A nanobody against the protein export chaperone SecB

Target, SecB from Alteromonadales: MDRWNNLKSHFEQDDSLRDIIVTSESRDSWELFFAALQSAEYSHAFTHGGNIATLPDSIDSIWKLQNDAPTLLSVQVGELLVNCHFFKSYEIEFDIDPKDINSKTDFVVLFNFLSWLNKSIKSSVVLTHENSREEVILSIE

Starting nanobody: QLQLVESGGGLVQAGGSMRLSCAASRNIADDVVGWHRQAPGKQRELVAKITVVGPSYADSVKGRFTISRDNTKNTVYLQMNSLKVEDTAVYYCAAKPPRTTLYYWGQGTQVTVSS

Predicted structure:
Amino acid sequence: MDRWNNLKSHFEQDDSLRDIIVTSESRDSWELFFAALQSAEYSHAFTHGGNIATLPDSIDSIWKLQNDAPTLLSVQVGELLVNCHFFKSYEIEFDIDPKDINSKTDFVVLFNFLSWLNKSIKSSVVLTHENSREEVILSIE
Amino acid sequence: QLQLVESGGGLVQAGGSMRLSCAASRNIADDVVGWHRQAPGKQRELVAKITVVGPSYADSVKGRFTISRDNTKNTVYLQMNSLKVEDTAVYYCAAKPPRTTLYYWGQGTQVTVSS
């Protein structure tokens, strides 16, 4: 029984997103993530106040930008749009819309992205239901 | 709290071109914005999508349709070239803000392609 078949019910469309959480006790995780993203094949864009801007190389720089307008980092992962949010120094948080996960192929693309995060940041990666840290769909240690 | 107004639909001969516009009541550069269509007796389908990362297209319209945007006008466009009779549908603009699964929809604009 393959992993997609066991997990696919977690991606049934409802009124909620799914969260990807990379946890670390170090702020170096953000710098590792930004460096890995710059060298990766994933298309991405950073916006400040709805305008394309250069992705800063530090979380502190992003927080300074947030003082006067919203920020967002969007990463294209196959057909998935993965939105990264800048909430905490010790966590990197993303969300995805389960509407984008409709097949085993979509799931494999997501799984490869989670694996890439784990390797690049050298930190645990957990996929959960929205705002539900205890409702774990998948964990990569 | 987001309003979307489509325009530009009408009657066109097969092989012709048409441009649809979707004017938004606020900046939508960070939204997932899509053009969907619904032909009589069929389910609504996504035709083209644009995000801050770029555009994507349904296989049936690749090479013929182009989605683009002008953020200074809060407007998203659908340029439709080499139109076919099977492109006849009501075309809807939809936008999904970041951090939500909720779509806001326009009223739709009719596109009719005659042979």
């Amino acid at each position: 029984m393959d992993r997609w078949n066991n997990l696919k019910s977690h991606f049934e469309q409802d009124d909620s997103l799914r969260d990807i959480i990379v946890t670390s006790e170090s702020r170096d995780s953000w710098e590792l993530f930004f460096a890995a993203l710059q060298s990766a094949e994933y298309s991405h864009a950073f916006t400040h106040g709805g305008n394309i801007a250069t992705l800063p190389d530090s979380i502190d720089s992003i927080w300074k930008l947030q003082n006067d307008a919203p920020t967002l980092l969007s990463v294209q992962v196959g057909e998935l749009l993965v939105n990264c949010h800048f909430f905490k120094s010790y966590e990197i948080e993303f969300d995805i819309d389960p509407k984008d996960i409709n097949s085993k192929t979509d799931f494999v693309v997501l799984f490869n992205f989670l694996s890439w995060l784990n390797k690049s940041i050298k930190s645990s990666v957990v996929l959960t239901h929205e705002n539900s840290r205890e409702e774990v769909i998948l964990s990569i240690e | 709290q987001l309003q979307l107004v489509e325009s530009g639909g009408g009657l066109v001969q097969a092989g012709g071109s048409m441009r649809l516009s979707c004017a938004a009541s606020r900046n939508i550069a960070d939204d997932v914005v899509g053009w969907h269509r619904q032909a009589p007796g069929k389910q609504r389908e996504l035709v083209a999508k644009i995000t801050v990362v770029g555009p994507s297209y349904a296989d049936s319209v690749k090479g013929r349709f182009t989605i683009s945007r002008d953020n200074t006008k809060n407007t998203v466009y659908l340029q439709m070239n080499s139109l076919k009779v099977e492109d006849t549908a009501v075309y809807y603009c939809a936008a999904k803000p970041p951090r939500t699964t909720l779509y806001y929809w326009g009223q739709g604009t009719q596109v009719t392609v005659s042979s």

The site lay mostly on strands of SecB and their adjoining loops. The nanobody's CDR1 sat by target Thr47, Gly50 and Leu72, while CDR2 covered a neighbouring patch that included Ala45, Ile52, Ser74 and Gln76. CDR3 reached target His85, Phe87, Asp97 and Lys99, as well as the loop from Asp15 to Leu17. Residues are numbered sequentially along each chain, without an antibody numbering scheme.

All structures and effects here were computed rather than measured, and real binding may differ. Each design was made from, and compared with, the best one so far, called the working design.

1. The changes p.Ala29Arg and p.Arg99Lys replaced a CDR1 alanine lying against target Gly50 and a CDR3 arginine resting on target His85 and Phe87. The design was predicted to bind far more weakly. It could not be placed reliably on SecB. Crowding near Gly50 or loss of arginine's flat guanidinium group from the two rings might have been responsible.

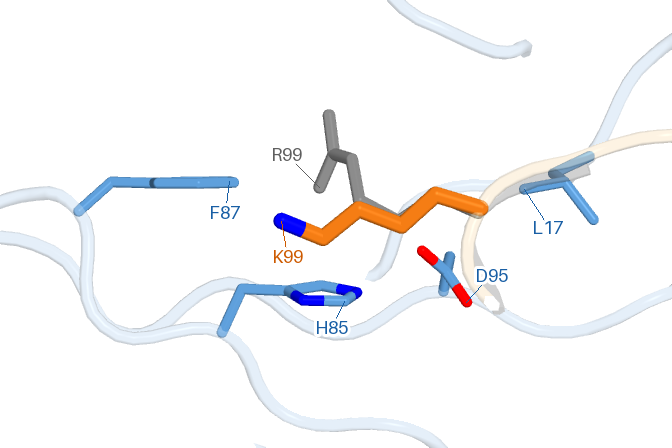
The change p.Arg99Lys is overlaid on the earlier pose, with the old side chain gray, the new one orange, and target Leu17, His85, Phe87 and Asp95 blue. Each close-up shows one of several predicted models, with close polar atoms joined by dashes; a bond that most other predictions lack is treated as absent in the text.

2. In CDR3, p.Lys96Phe put an aromatic ring in place of the lysine that formed a salt bridge with target Asp97. The predicted effect was strongly negative, and no dependable complex emerged. Phenylalanine cannot pair with a carboxylate, so the lost charge, perhaps with the added bulk, was the likely cause.

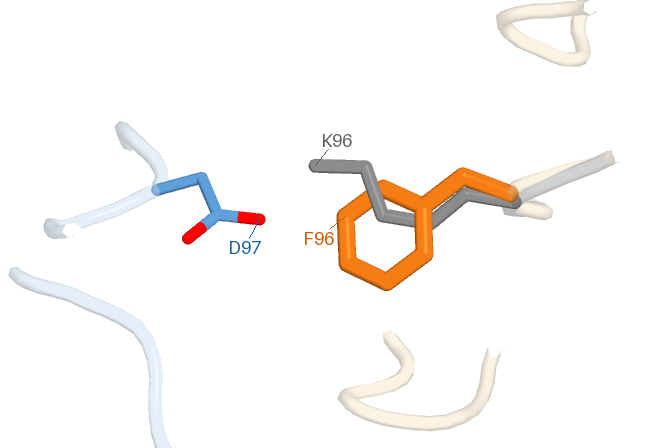
The change p.Lys96Phe is overlaid on the earlier pose beside target Asp97.

3. The pair p.Arg99Leu and p.Tyr103Thr altered the CDR3 residues that touched target His85 and Phe87, and target Lys99, respectively. This design came out far behind in the prediction, with its position on SecB uncertain. Both changes removed a broad, flat group, and either loss could have mattered.

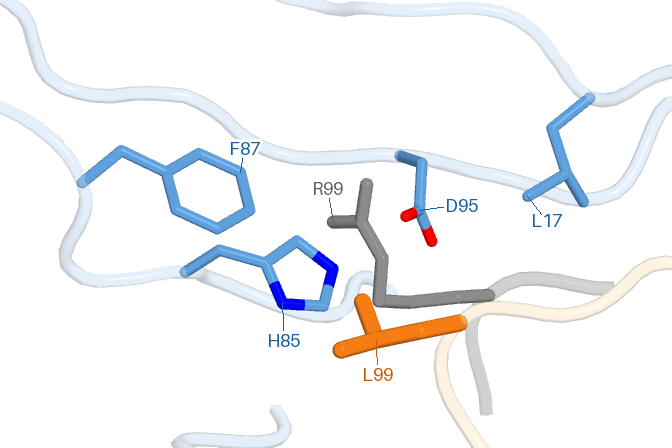
The change p.Arg99Leu is overlaid on the earlier pose near target His85 and Phe87.

4. With p.Arg99Asn and p.Thr100Asp, the same arginine was exchanged along with a neighbour that only grazed target Leu17. Much weaker binding was predicted, and the new contacts could not be established. Shortening residue 99 may have withdrawn it from the target's rings, and a more negative CDR3 may have suited the nearby target aspartates poorly.

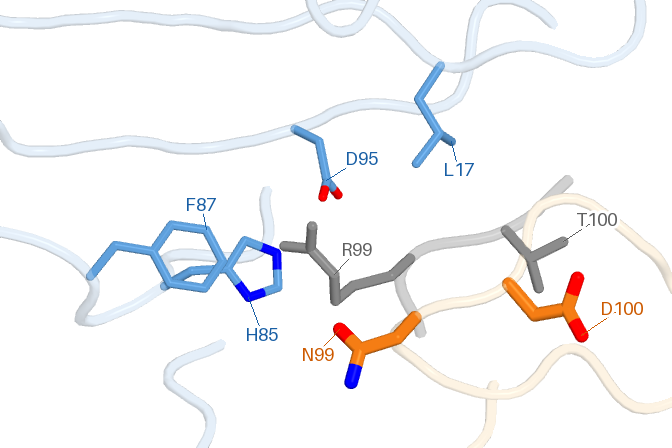
The changes p.Arg99Asn and p.Thr100Asp are overlaid on the earlier pose near target Leu17, His85, Phe87 and Asp95.

5. In CDR2, p.Lys49Arg changed a residue at the fringe of target Glu79, and p.Val52Thr one nestled against target Ala45, Thr47 and Ile52. The predicted effect was large and negative, leaving no trustworthy arrangement to inspect. Threonine has valine's shape but would bring a hydroxyl to a largely nonpolar patch. That was a plausible cost, although the larger arginine could also have contributed.

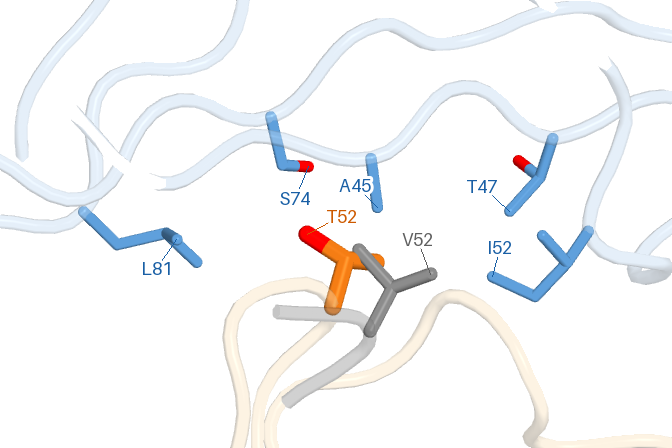
The change p.Val52Thr is overlaid on the earlier pose by target Ala45, Thr47 and Ile52.

6. The changes p.Val52Ala and p.Arg99Gln trimmed the valine on that patch and replaced the arginine on target His85 and Phe87. In the prediction the design fell far behind and found no convincing placement. Lost packing at either position could have explained this. Every replacement of binder Arg99 had fared badly, but always alongside another change. The starting nanobody remained the working design.

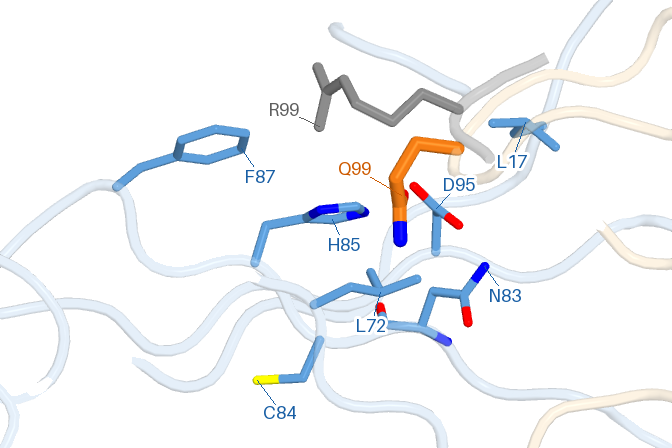
The change p.Arg99Gln is overlaid on the earlier pose near target Asn83, His85, Phe87 and Asp95.

7. In CDR1, p.Asp30Asn neutralised a residue that hydrogen-bonded to target Thr47 and touched Leu72, while in CDR2 p.Gly54Lys added a side chain where there had been no steady contact. The design was predicted to bind far more tightly and became the working design. Asn30 kept both interactions and also packed against Thr47, which binder Val52 no longer did. Lys54 lay along target Gln76 and formed a salt bridge with Glu79. The neutral amide may have sat more comfortably beside a leucine, and the lysine added contact, but their shares could not be separated.

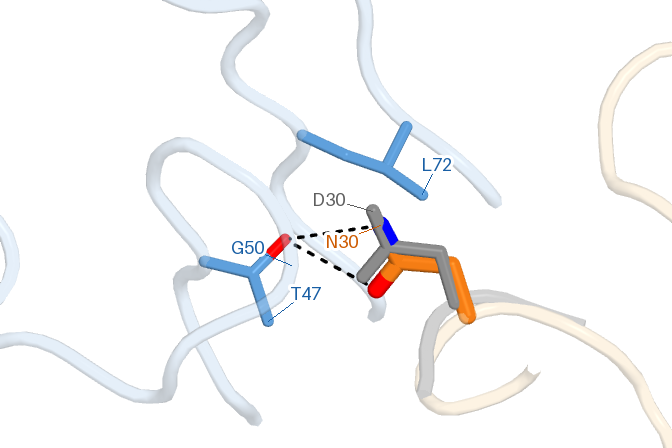
The change p.Asp30Asn is shown with target Thr47, Gly50 and Leu72.

8. Two rings entered CDR2 through p.Val53His and p.Lys54Tyr. The valine had touched target Ser43, His44, Ser74 and Gln76, and the lysine Gln76 and Glu79. The predicted effect was strongly negative. No reliable complex was obtained, possibly because adjacent bulky rings were hard to accommodate against the target's strands.

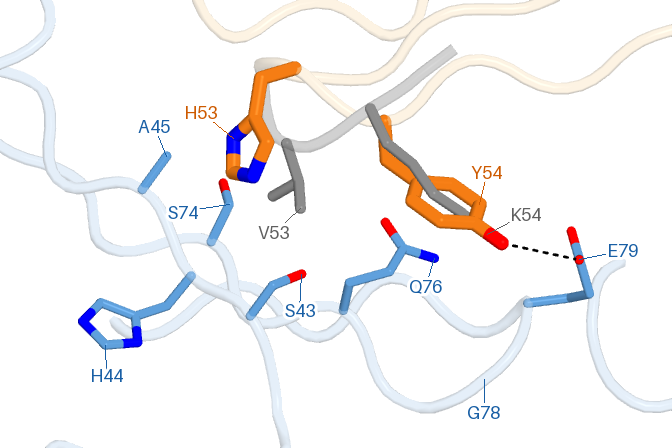
The changes p.Val53His and p.Lys54Tyr are shown with target His44, Ser74, Gln76 and Glu79.

9. The change p.Lys54Leu removed the charge facing target Glu79, and p.Thr101His replaced a CDR3 threonine that lay along target Asp15, Ser16 and Leu17 and hydrogen-bonded to the Asp15 backbone. The design came out far behind in the prediction. Leu54 kept only the Gln76 contact, and His101 lost both the hydrogen bond and Leu17. Elsewhere, binder Val52 left target Ile52, while binder Tyr103 gained a hydrogen bond to target Lys99. A poor fit of histidine against the loop was one possible cause among these shifts.

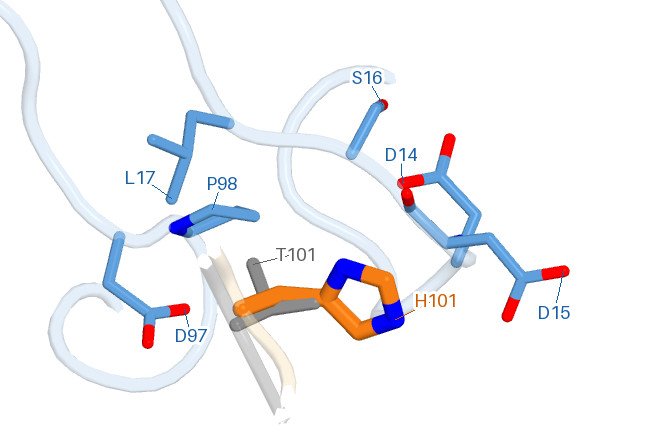
The change p.Thr101His is shown with target Asp15, Ser16 and Leu17.

10. With p.Asn30Gln and p.Lys54Asn, the amide on target Thr47 and Leu72 grew longer, and the side chain on target Gln76 and Glu79 became short and neutral. Binding was predicted to be much weaker. Gln30 preserved the same contacts, and Asn54 still touched Gln76. The salt bridge was the only evident loss, but that did not establish it as the cause, since the longer glutamine might have held its contacts under strain.

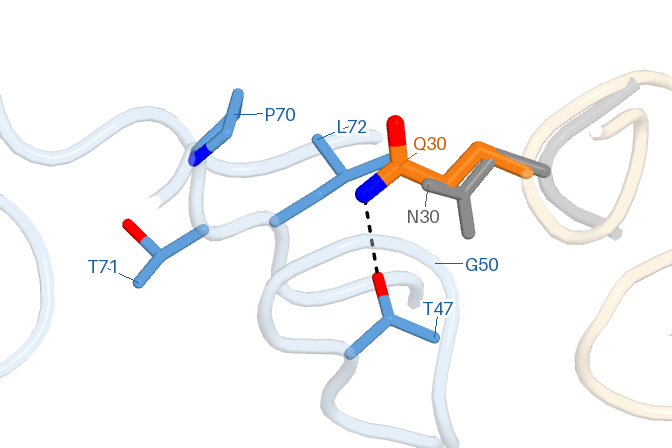
The change p.Asn30Gln is shown with target Thr47, Gly50 and Leu72.

11. Alone, p.Thr101Val exchanged a hydroxyl for a methyl group in the residue hydrogen-bonded to the backbone of target Asp15. The prediction was essentially unchanged, and the working design kept its threonine. Val101 lost the hydrogen bond but still lay against target Asp15, Ser16 and Leu17, suggesting that a compact, branched shape mattered more here than the bond.

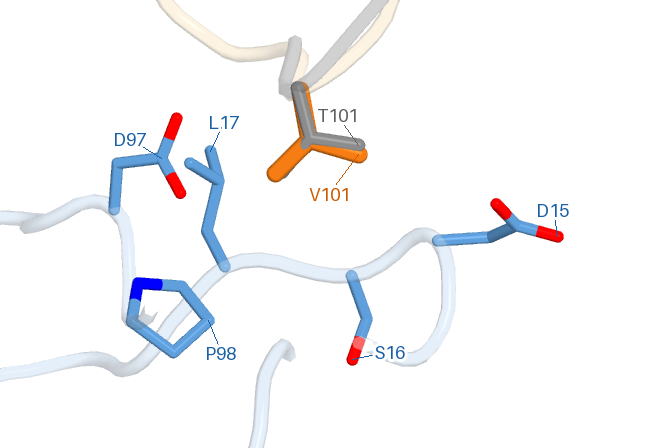
The change p.Thr101Val is shown with target Asp15, Ser16 and Leu17.

12. The change p.Asn30Thr replaced the amide that hydrogen-bonded to target Thr47 and rested on Leu72. This design was predicted to bind more weakly. Thr30 touched both residues but made no hydrogen bond, and binder Val52 lost contact with target Ile52. The shorter, branched side chain probably could not bring its polar group to the place that asparagine had reached.

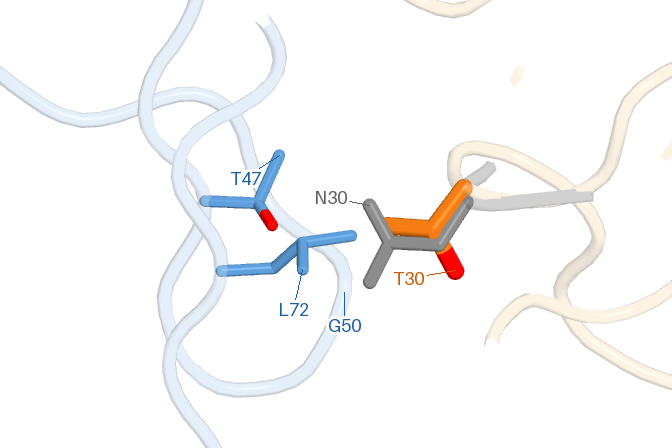
The change p.Asn30Thr is shown with target Thr47, Gly50 and Leu72.

13. Two CDR2 side chains grew through p.Val52Leu and p.Ser56Met. The valine had sat on target Ala45 and Ile52, and the serine had just brushed target Glu79. The predicted effect was negative. Leu52 additionally reached target Thr47 and Ser74, and Met56 settled against Glu79, whose salt bridge with binder Lys54 disappeared. Methionine may have covered the carboxylate while leaving its charge unpaired, or leucine may have been too large for its patch.

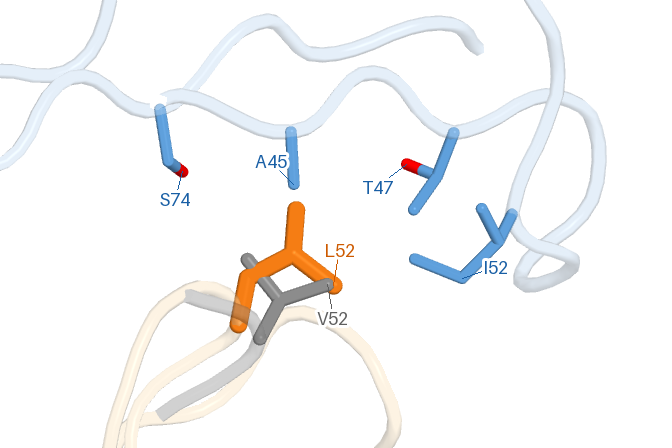
The change p.Val52Leu is shown with target Ala45, Thr47, Ile52 and Ser74.

14. On its own, p.Lys54Ser shortened the residue that lay along target Gln76 and paired with Glu79. The design came out ahead in the prediction and became the working design. Ser54 only skimmed Gln76 and had no salt bridge, so the contacts did not explain the gain. The bridge was evidently dispensable, which cast suspicion on the accompanying changes in designs 8 to 10 and suggested a role for Asn30 in design 7.

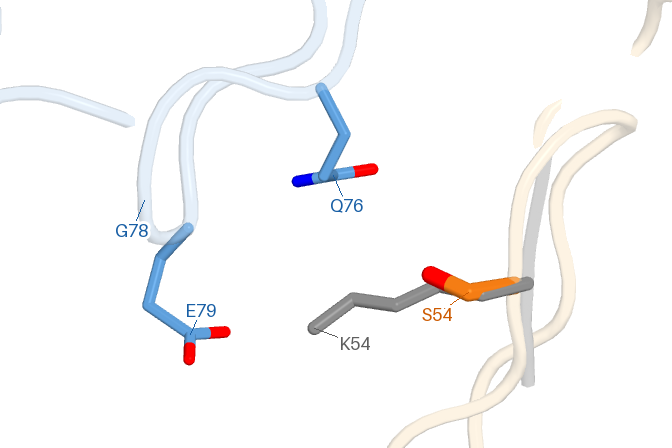
The change p.Lys54Ser is shown with target Gln76, Gly78 and Glu79.

15. The change p.Ser54Lys restored lysine in place of the serine skimming target Gln76, and p.Pro55Thr replaced an adjacent proline that had no steady target contact. Tighter binding was predicted, and both changes were carried forward. Lys54 regained its Gln76 contact and the bridge to Glu79, while binder Val53 traded target Ser43 for Ala45. Thr55 made no lasting contact, yet it was the only difference from design 7, now twice surpassed. Its benefit was presumably indirect, perhaps through freeing the CDR2 backbone from proline's ring.

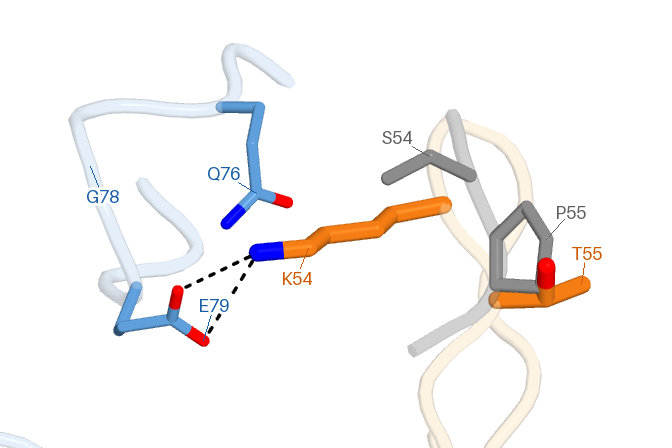
The changes p.Ser54Lys and p.Pro55Thr are shown with target Gln76, Gly78 and Glu79.

16. In CDR3, p.Lys96Tyr and p.Pro98Ser replaced the salt-bridge partner of target Asp97 and a proline resting on target Leu72. The design was predicted to bind far more weakly, and its placement was unresolved. As in design 2, exchanging the charge for a ring was a likely cost, though losing proline's rigidity and nonpolar surface may have added to it.

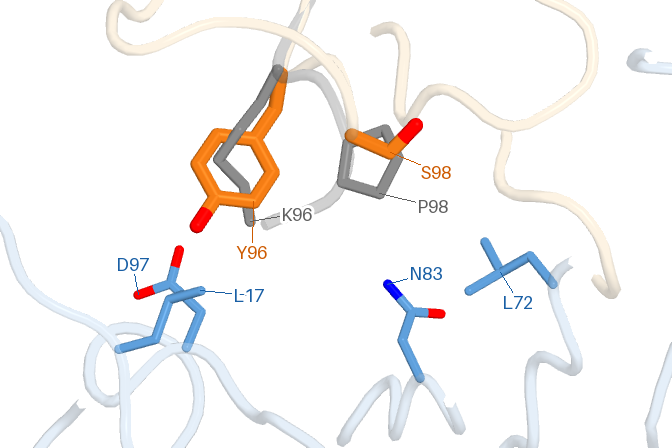
The changes p.Lys96Tyr and p.Pro98Ser are overlaid on the earlier pose near target Leu72 and Asp97.

17. The change p.Val53Leu enlarged the residue on target His44, Ala45, Ser74 and Gln76, while p.Tyr103Asp replaced a tyrosine by now scarcely touching target Lys99. The design came out about level in the prediction and was not adopted. Leu53 added target Ser43 and Val75, and Asp103 formed a salt bridge with Lys99. However, that target lysine now lay close to the like charge of binder Lys96, and binder Val52 lost target Ile52, so gains and losses may have cancelled.

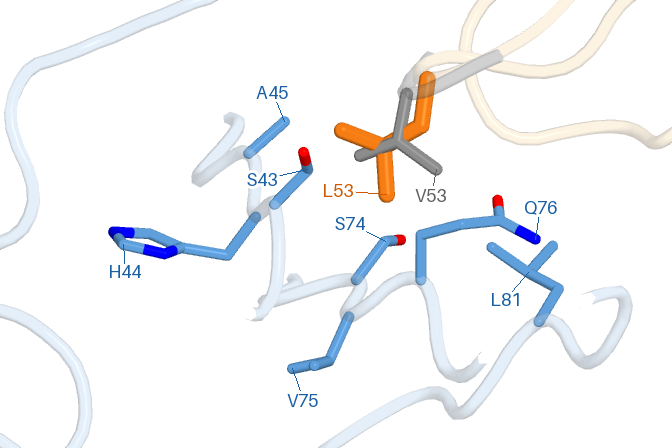
The change p.Val53Leu is shown with target Ser43, His44, Ala45, Ser74, Val75 and Gln76.

Design 15 was the best overall. It carried p.Asp30Asn, p.Gly54Lys and p.Pro55Thr, had a confidently modelled interface, and was predicted to bind far more tightly than the starting nanobody.

Final nanobody: QLQLVESGGGLVQAGGSMRLSCAASRNIANDVVGWHRQAPGKQRELVAKITVVKTSYADSVKGRFTISRDNTKNTVYLQMNSLKVEDTAVYYCAAKPPRTTLYYWGQGTQVTVSS

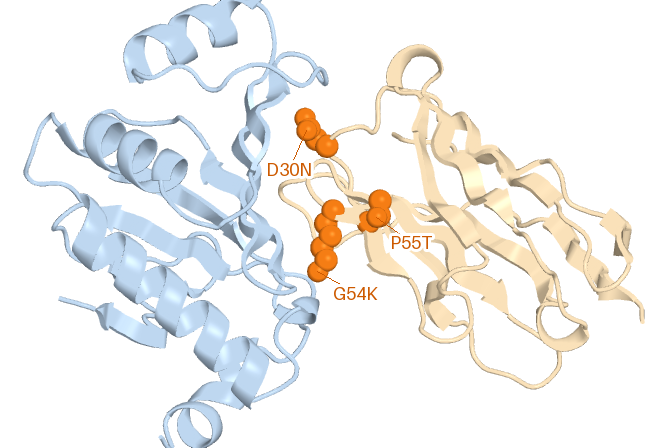
The whole final complex is shown with SecB pale blue, the nanobody pale orange, and the side chains that differ from the start as orange spheres.

In CDR1, the predictions favoured asparagine at position 30, a short neutral amide able to hydrogen-bond to target Thr47 while lying against Leu72. In CDR2 they favoured modest nonpolar side chains, with Val52 on target Ala45 and Ile52, and valine or possibly leucine at 53 by target His44, Ser74 and Gln76. Threonine was preferred to proline at binder position 55. Lys54 could pair with target Glu79, but serine did better while the proline was present, so that charge was not a requirement.

In CDR3, the predictions favoured keeping the positive Lys96 opposite target Asp97, and a small branched residue, threonine or valine, at 101 against the target's Asp15 to Leu17 loop. They also supported Pro98 on target Leu72 and Arg99 on target His85 and Phe87, although that evidence came only from paired changes. They argued against an aromatic ring at binder position 96 and threonine at 30 and, less certainly, against rings at 53, 54 or 101 and departures from valine at 52. Additional contacts alone did not ensure tighter predicted binding.